The target is a bacterial cold shock domain-containing protein, from a family known for binding single-stranded nucleic acids. Its site combines an aromatic β-sheet surface with a neighbouring, positively charged loop.

Target sequence: MARGTIKWFNGDKGYGFIQAENGGRDIFVHRTAVEGLGFNEVLREGELVEYTLRQTPKGPQAVDVERLQDQLL

The binder is an antibody Fv whose heavy (HC) and light (LC) chains are each numbered sequentially; residues without a chain label belong to the target.

Starting design: VH: EVQLVESGGGLVQPGGSLRLSCAASGFTFSDYTMHWVRQAPGKGLEWVASILVIFDITSYADSVKGRFTISADTSKNTAYLQMNSLRAEDTAVYYCARDQASIDSEDEDLNGLDYWGQGTLVTVSS VL: DIQMTQSPSSLSASVGDRVTITCRASQSIDNNLAWYQQKPGKAPKLLIYSASSLQSGVPSRFSGSRSGTDFTLTISSLQPEDFATYYCQQDRGFIPILTFGQGTKVEIK

All structures and outcomes described here are computed, not measured.

Initially, HC F55 rests against F28 and H30, HC I57 against Y15 and F28, and LC I95 against Y15. LC F94 lies between F28 and the loop around K58. In CDR-H3, HC D99 forms a salt bridge with K58, while HC D104 and HC E106 pair with R54.

## Mutant 1

HC I103→D with HC E106→W underperforms the starting design in silico. Previously, HC I103 hydrogen-bonds to R54 through its backbone, and HC E106 pairs with the same arginine. The mutant cannot be placed reliably, so loss of that charge pair is only a possible cause. Neither substitution is kept.

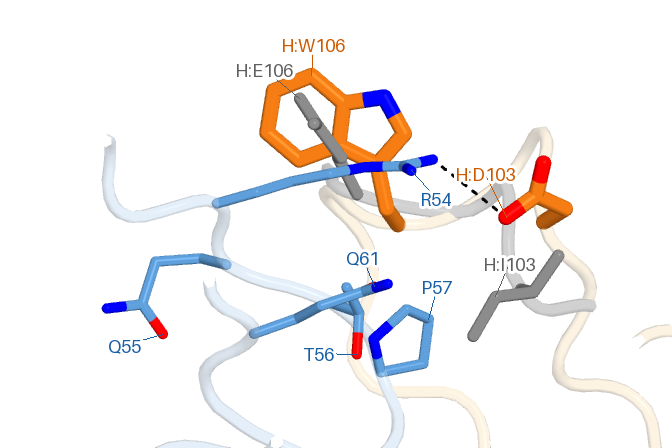
HC I103→D and HC E106→W near R54, Q55 and P57, with old side chains gray, new ones orange and target residues blue. These views use one predicted model apiece and draw its polar contacts as dashes; the description keeps to bonds found in a majority of the models.

## Mutant 2

HC F55→Y with HC Q100→R is predicted to stabilize the complex, giving a new running best. The CDR-H2 tyrosine preserves the ring's packing against F28 and H30 and adds a hydrogen bond to Q61. HC position 100 makes no persistent contact before or after. The added hydroxyl is therefore a plausible explanation, although its effect is not isolated.

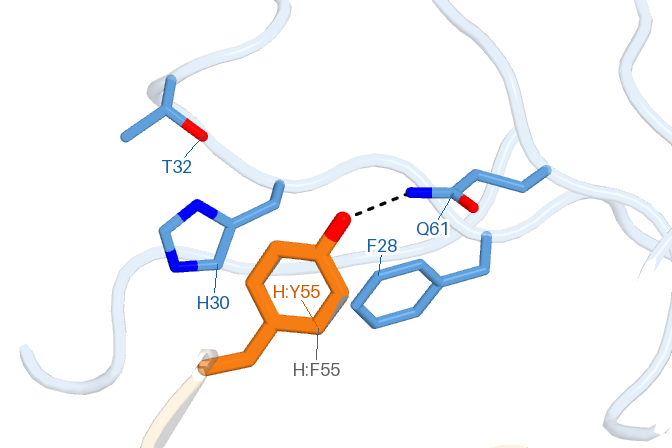
HC F55→Y beside F28, H30, T32 and Q61.

## Mutant 3

Combining HC I103→L and HC E106→D outperforms the running best in silico, and both are carried forward. Leucine, like isoleucine, lies against K58 and bonds to R54 through its backbone. HC E106, by now only grazing R54 and Q55, becomes an aspartate that grazes Q55.

Elsewhere, HC D109 gains a salt bridge with R25, while the backbones of HC L110 and LC G93 bond to P57 and K58, respectively. HC D104 loses a backbone bond to R54, and HC E108 leaves Q55. The benefit may thus come from loop readjustment.

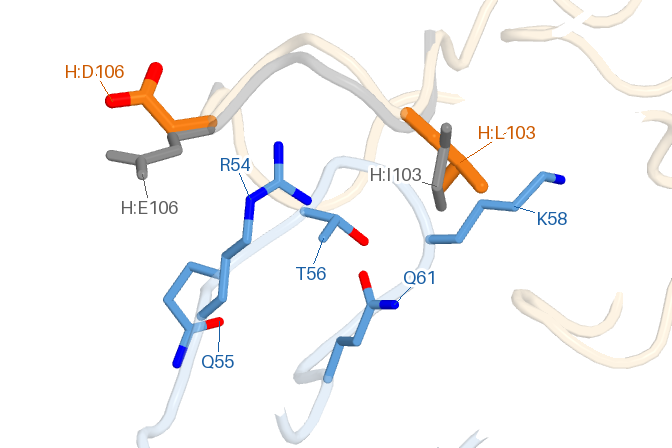
HC I103→L and HC E106→D near R54, Q55 and K58.

## Mutant 4

Together, HC L52→I, HC A101→G and LC S53→K are predicted to stabilize the complex, and all join the running best. HC position 52 gives up a faint contact with K58, glycine only skims P57 and K58 where alanine packs, and LC position 53 stays out of steady contact.

LC D91 gains a salt bridge with K58, LC F94 reaches F17, and HC E108 returns to Q55, while the contacts gained in mutant 3 disappear. Removing the methyl group may let the target loop settle toward CDR-L3.

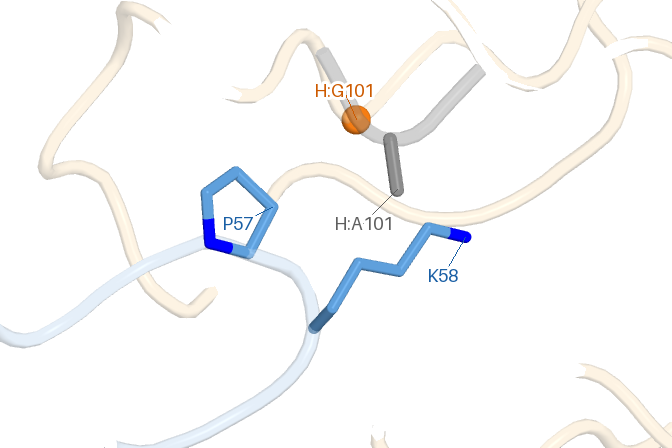
HC A101→G beside P57 and K58.

## Mutant 5

HC I57→F, HC L110→V and LC I95→W underperform the running best by a wide margin in silico. Phenylalanine adds F17 to the contacts with Y15 and F28, but tryptophan trades those two rings for W8, retaining F17. The shorter valine scarcely reaches P57. The binder shifts, suggesting that the larger rings fit poorly on this sheet, and mutant 4 is retained.

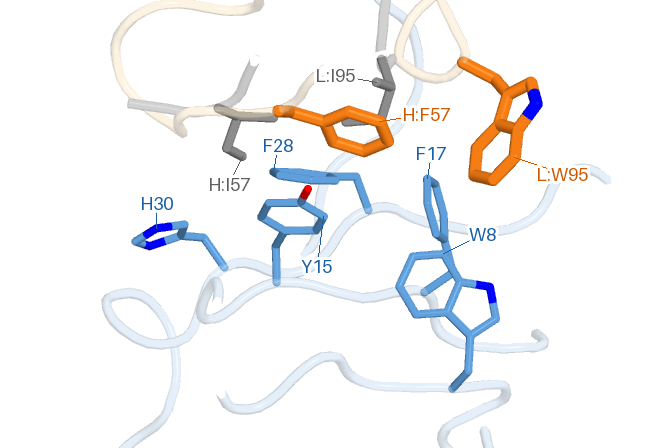
HC I57→F and LC I95→W among W8, Y15, F17, F28 and H30.

## Mutant 6

With HC T33→D and HC L103→Y, the complex is predicted to be strongly destabilized. The CDR-H1 aspartate turns a marginal contact with K58 into a salt bridge, but tyrosine loses leucine's hold on R54 and K58. HC S105 also leaves P57, and LC F94 leaves F17 and G59. These losses apparently outweigh the new charge pair.

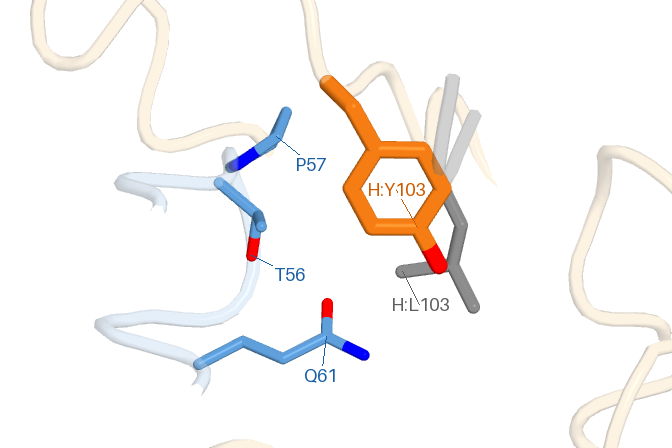
HC L103→Y near T56, P57 and Q61, with the old binder superposed on the new pose.

## Mutant 7

The combination of HC D107→Y, HC E108→Y and LC R92→G markedly underperforms in silico. Both tyrosines merely brush Q55, T56 and P57; HC D107 was similarly peripheral, but HC E108 lay against Q55. LC position 92 has no stable contact in either form. HC D106 gains a salt bridge with R54, and LC I95 loses Y15. Less negative charge near a basic loop, or a more flexible CDR-L3, could contribute.

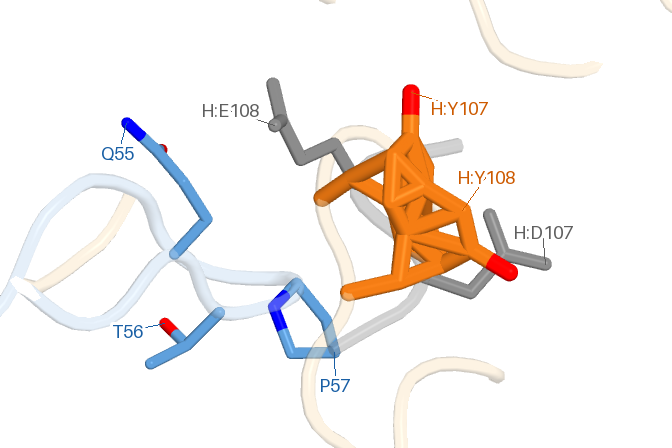
HC D107→Y and HC E108→Y beside Q55, T56 and P57.

## Mutant 8

HC L110→F plus LC F94→Y is predicted to destabilize the complex greatly. Tyrosine keeps the packing against F17, F28, K58, G59 and Q61 and hydrogen-bonds to Q61, but the main-chain bond with K58 is lost. HC F110 makes only glancing contact with P57, where leucine sits closely. Either enlargement may disturb the fit around the target loop.

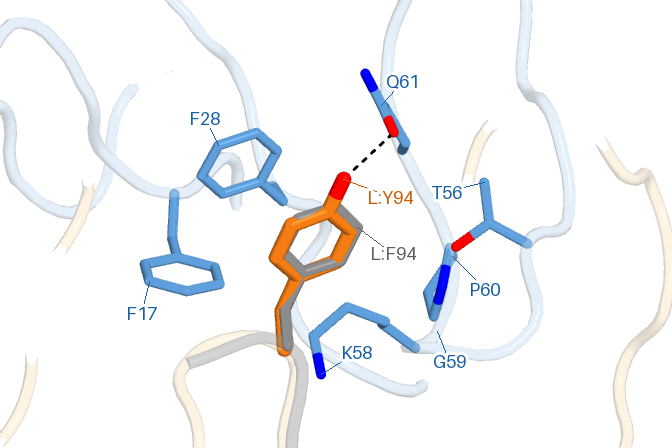
LC F94→Y among F17, F28, K58, G59 and Q61.

## Mutant 9

HC S102→G, LC D91→K and LC F94→A severely underperform in silico. No dependable pose emerges, so the new contacts are unknown. HC S102 only skims P57 in the running best, but alanine removes a central ring and lysine puts a positive charge where aspartate pairs with K58. Both LC changes are plausible liabilities.

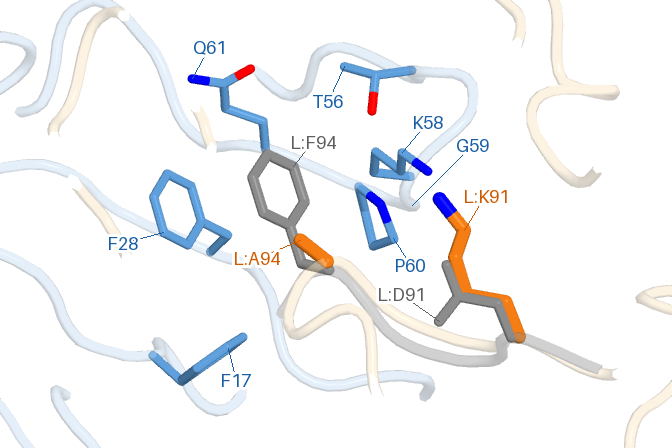
LC F94→A and LC D91→K near F17, F28 and K58, superposed on the earlier pose.

## Mutant 10

Pairing the reversion HC G101→A with HC E108→D is predicted to destabilize the complex substantially. Alanine regains close contact with P57 and K58, while the shorter acid leaves Q55 and just grazes T56 and P57. HC L103 no longer rests on K58, and LC F94 loses G59 and its main-chain bond to K58. As in mutant 4, glycine may leave useful room, though neither mutant isolates it.

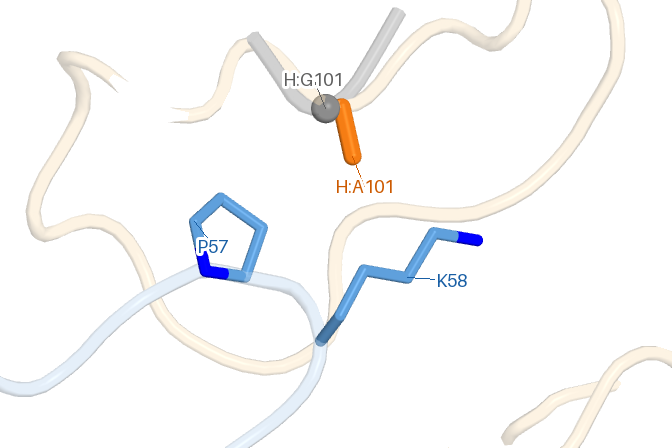
HC G101→A beside P57 and K58.

## Mutant 11

HC L103→E with LC F94→D greatly underperforms in silico. Both original side chains make nonpolar contact with K58, and LC F94 also covers F17 and F28. The mutant's placement is uncertain, but acids probably cannot replace this packing, even beside a lysine.

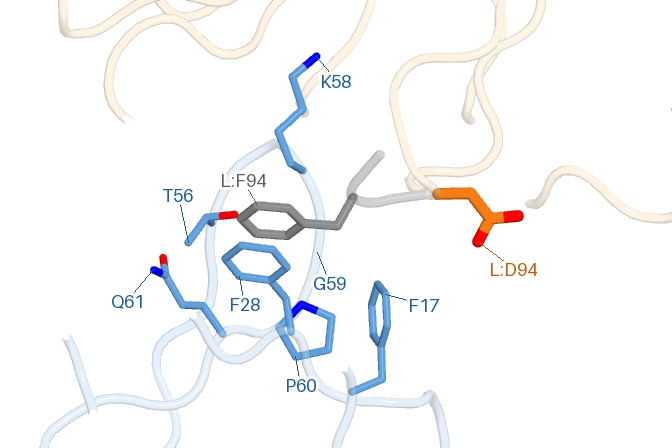
LC F94→D near F17, F28 and K58, superposed on the earlier pose.

## Mutant 12

For HC T33→R, HC L103→F and LC F94→L, the prediction is a large destabilization. No trustworthy arrangement is available to explain it. Arginine might repel K58, which threonine lightly touches, and exchanging aromatic and branched shapes might spoil the packing around that lysine.

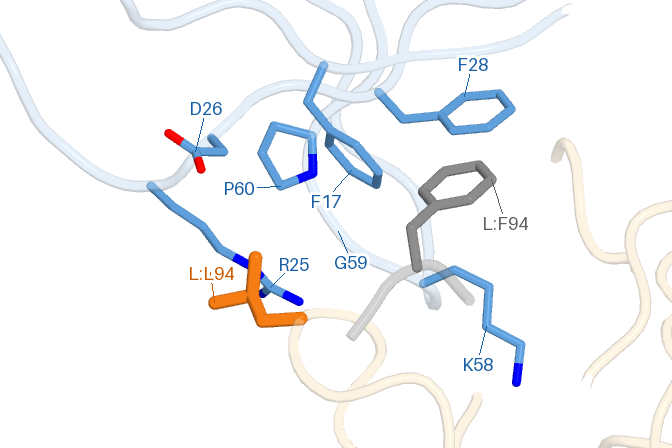
LC F94→L near F17, R25, F28 and K58, superposed on the earlier pose.

## Mutant 13

HC Y55→Q, HC L110→I and LC I95→H underperform heavily in silico. The binder adopts a different pose, in which glutamine abandons F28, H30 and Q61, meets F17, and hydrogen-bonds with R25 and the P60 backbone. Isoleucine adds K58 to the P57 contact, but histidine loses Y15, F17 and F28. Hydrophobic coverage of the sheet may be what sets the orientation.

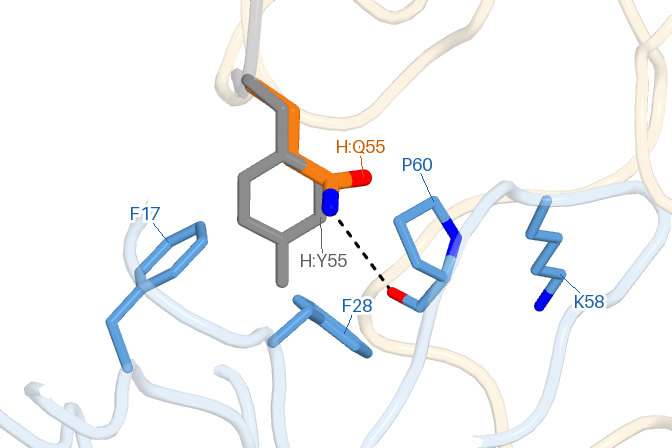
HC Y55→Q near F17, F28, K58 and P60, with the old binder superposed on the new pose.

## Mutant 14

Introducing HC S102→Y and LC F94→L is predicted to destabilize the complex sharply. As in mutant 12, which shares the leucine, the pose is unresolved. Leucine may fit against F17 and F28 less well than a flat ring, although tyrosine could also crowd P57, which serine hardly touches.

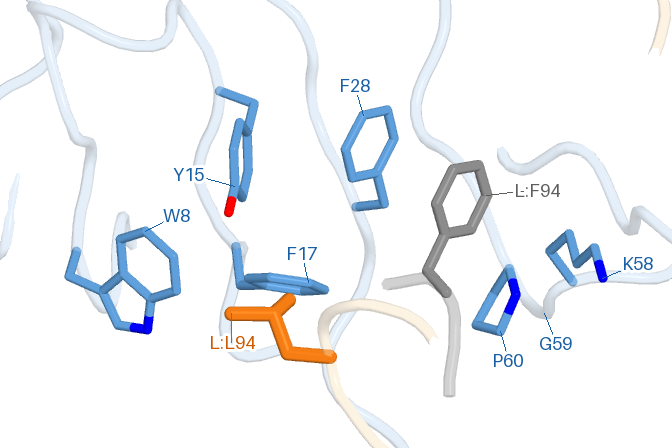
LC F94→L near Y15, F17, F28 and K58, superposed on the earlier pose.

## Mutant 15

HC S102→F with HC S105→E underperforms by a large margin in silico. Phenylalanine exchanges a slight P57 contact for packing against T56 and a backbone bond to R54, while glutamate loses serine's contact with P57. HC L103 releases R54 and K58, and HC E108 releases Q55, suggesting that the new contacts displace better ones.

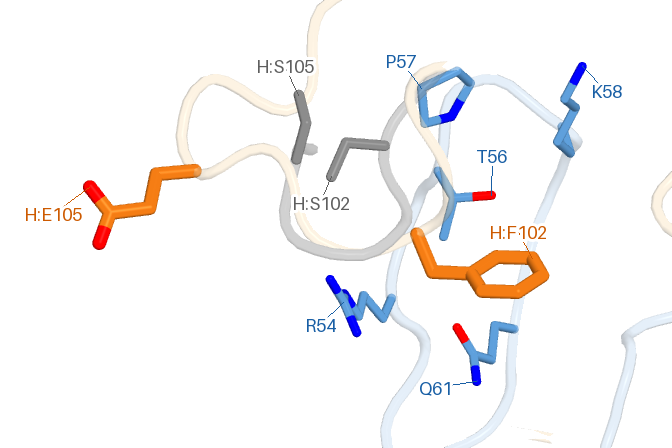
HC S102→F and HC S105→E near R54, T56, P57 and K58.

## The resulting design

Mutant 4 is the overall best, carrying HC L52→I, HC F55→Y, HC Q100→R, HC A101→G, HC I103→L, HC E106→D and LC S53→K. It far outperforms the start in silico, with moderate confidence in the modelled interface.

Final design: VH: EVQLVESGGGLVQPGGSLRLSCAASGFTFSDYTMHWVRQAPGKGLEWVASIIVIYDITSYADSVKGRFTISADTSKNTAYLQMNSLRAEDTAVYYCARDRGSLDSDDEDLNGLDYWGQGTLVTVSS VL: DIQMTQSPSSLSASVGDRVTITCRASQSIDNNLAWYQQKPGKAPKLLIYSASKLQSGVPSRFSGSRSGTDFTLTISSLQPEDFATYYCQQDRGFIPILTFGQGTKVEIK

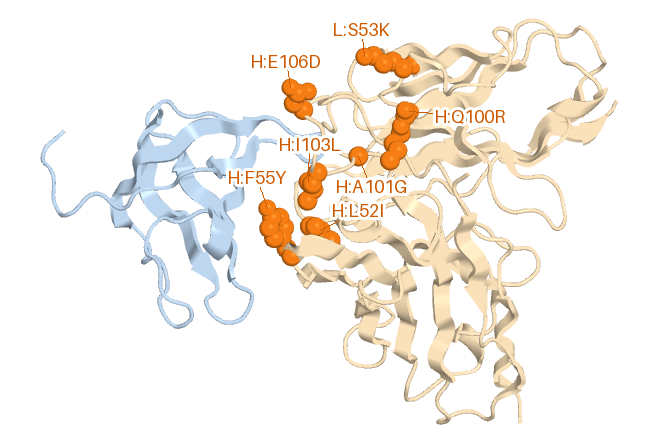
The final complex, with the target pale blue, the binder pale orange and side chains that differ from the start as orange spheres.

On the aromatic sheet, the predictions favor closely fitted hydrophobic side chains: isoleucines at HC 57 and LC 95, a tyrosine at HC 55 that also bonds to Q61, and a phenylalanine at LC 94 spanning sheet and loop. Around K58, they favor the acids HC D99 and LC D91, aliphatic packing from HC L103, and probably glycine at HC 101. Small HC S105 and aliphatic HC L110 meet P57, while the long side chain of HC E108 reaches Q55.

They disfavor combinations that replace LC F94, add aromatic bulk to CDR-H3, or make the hydrophobic contacts polar. Because every mutant combines substitutions, these positional preferences remain inferences. Overall, the predictions favor holding the sheet and the K58 loop together over gaining a new contact at the expense of either.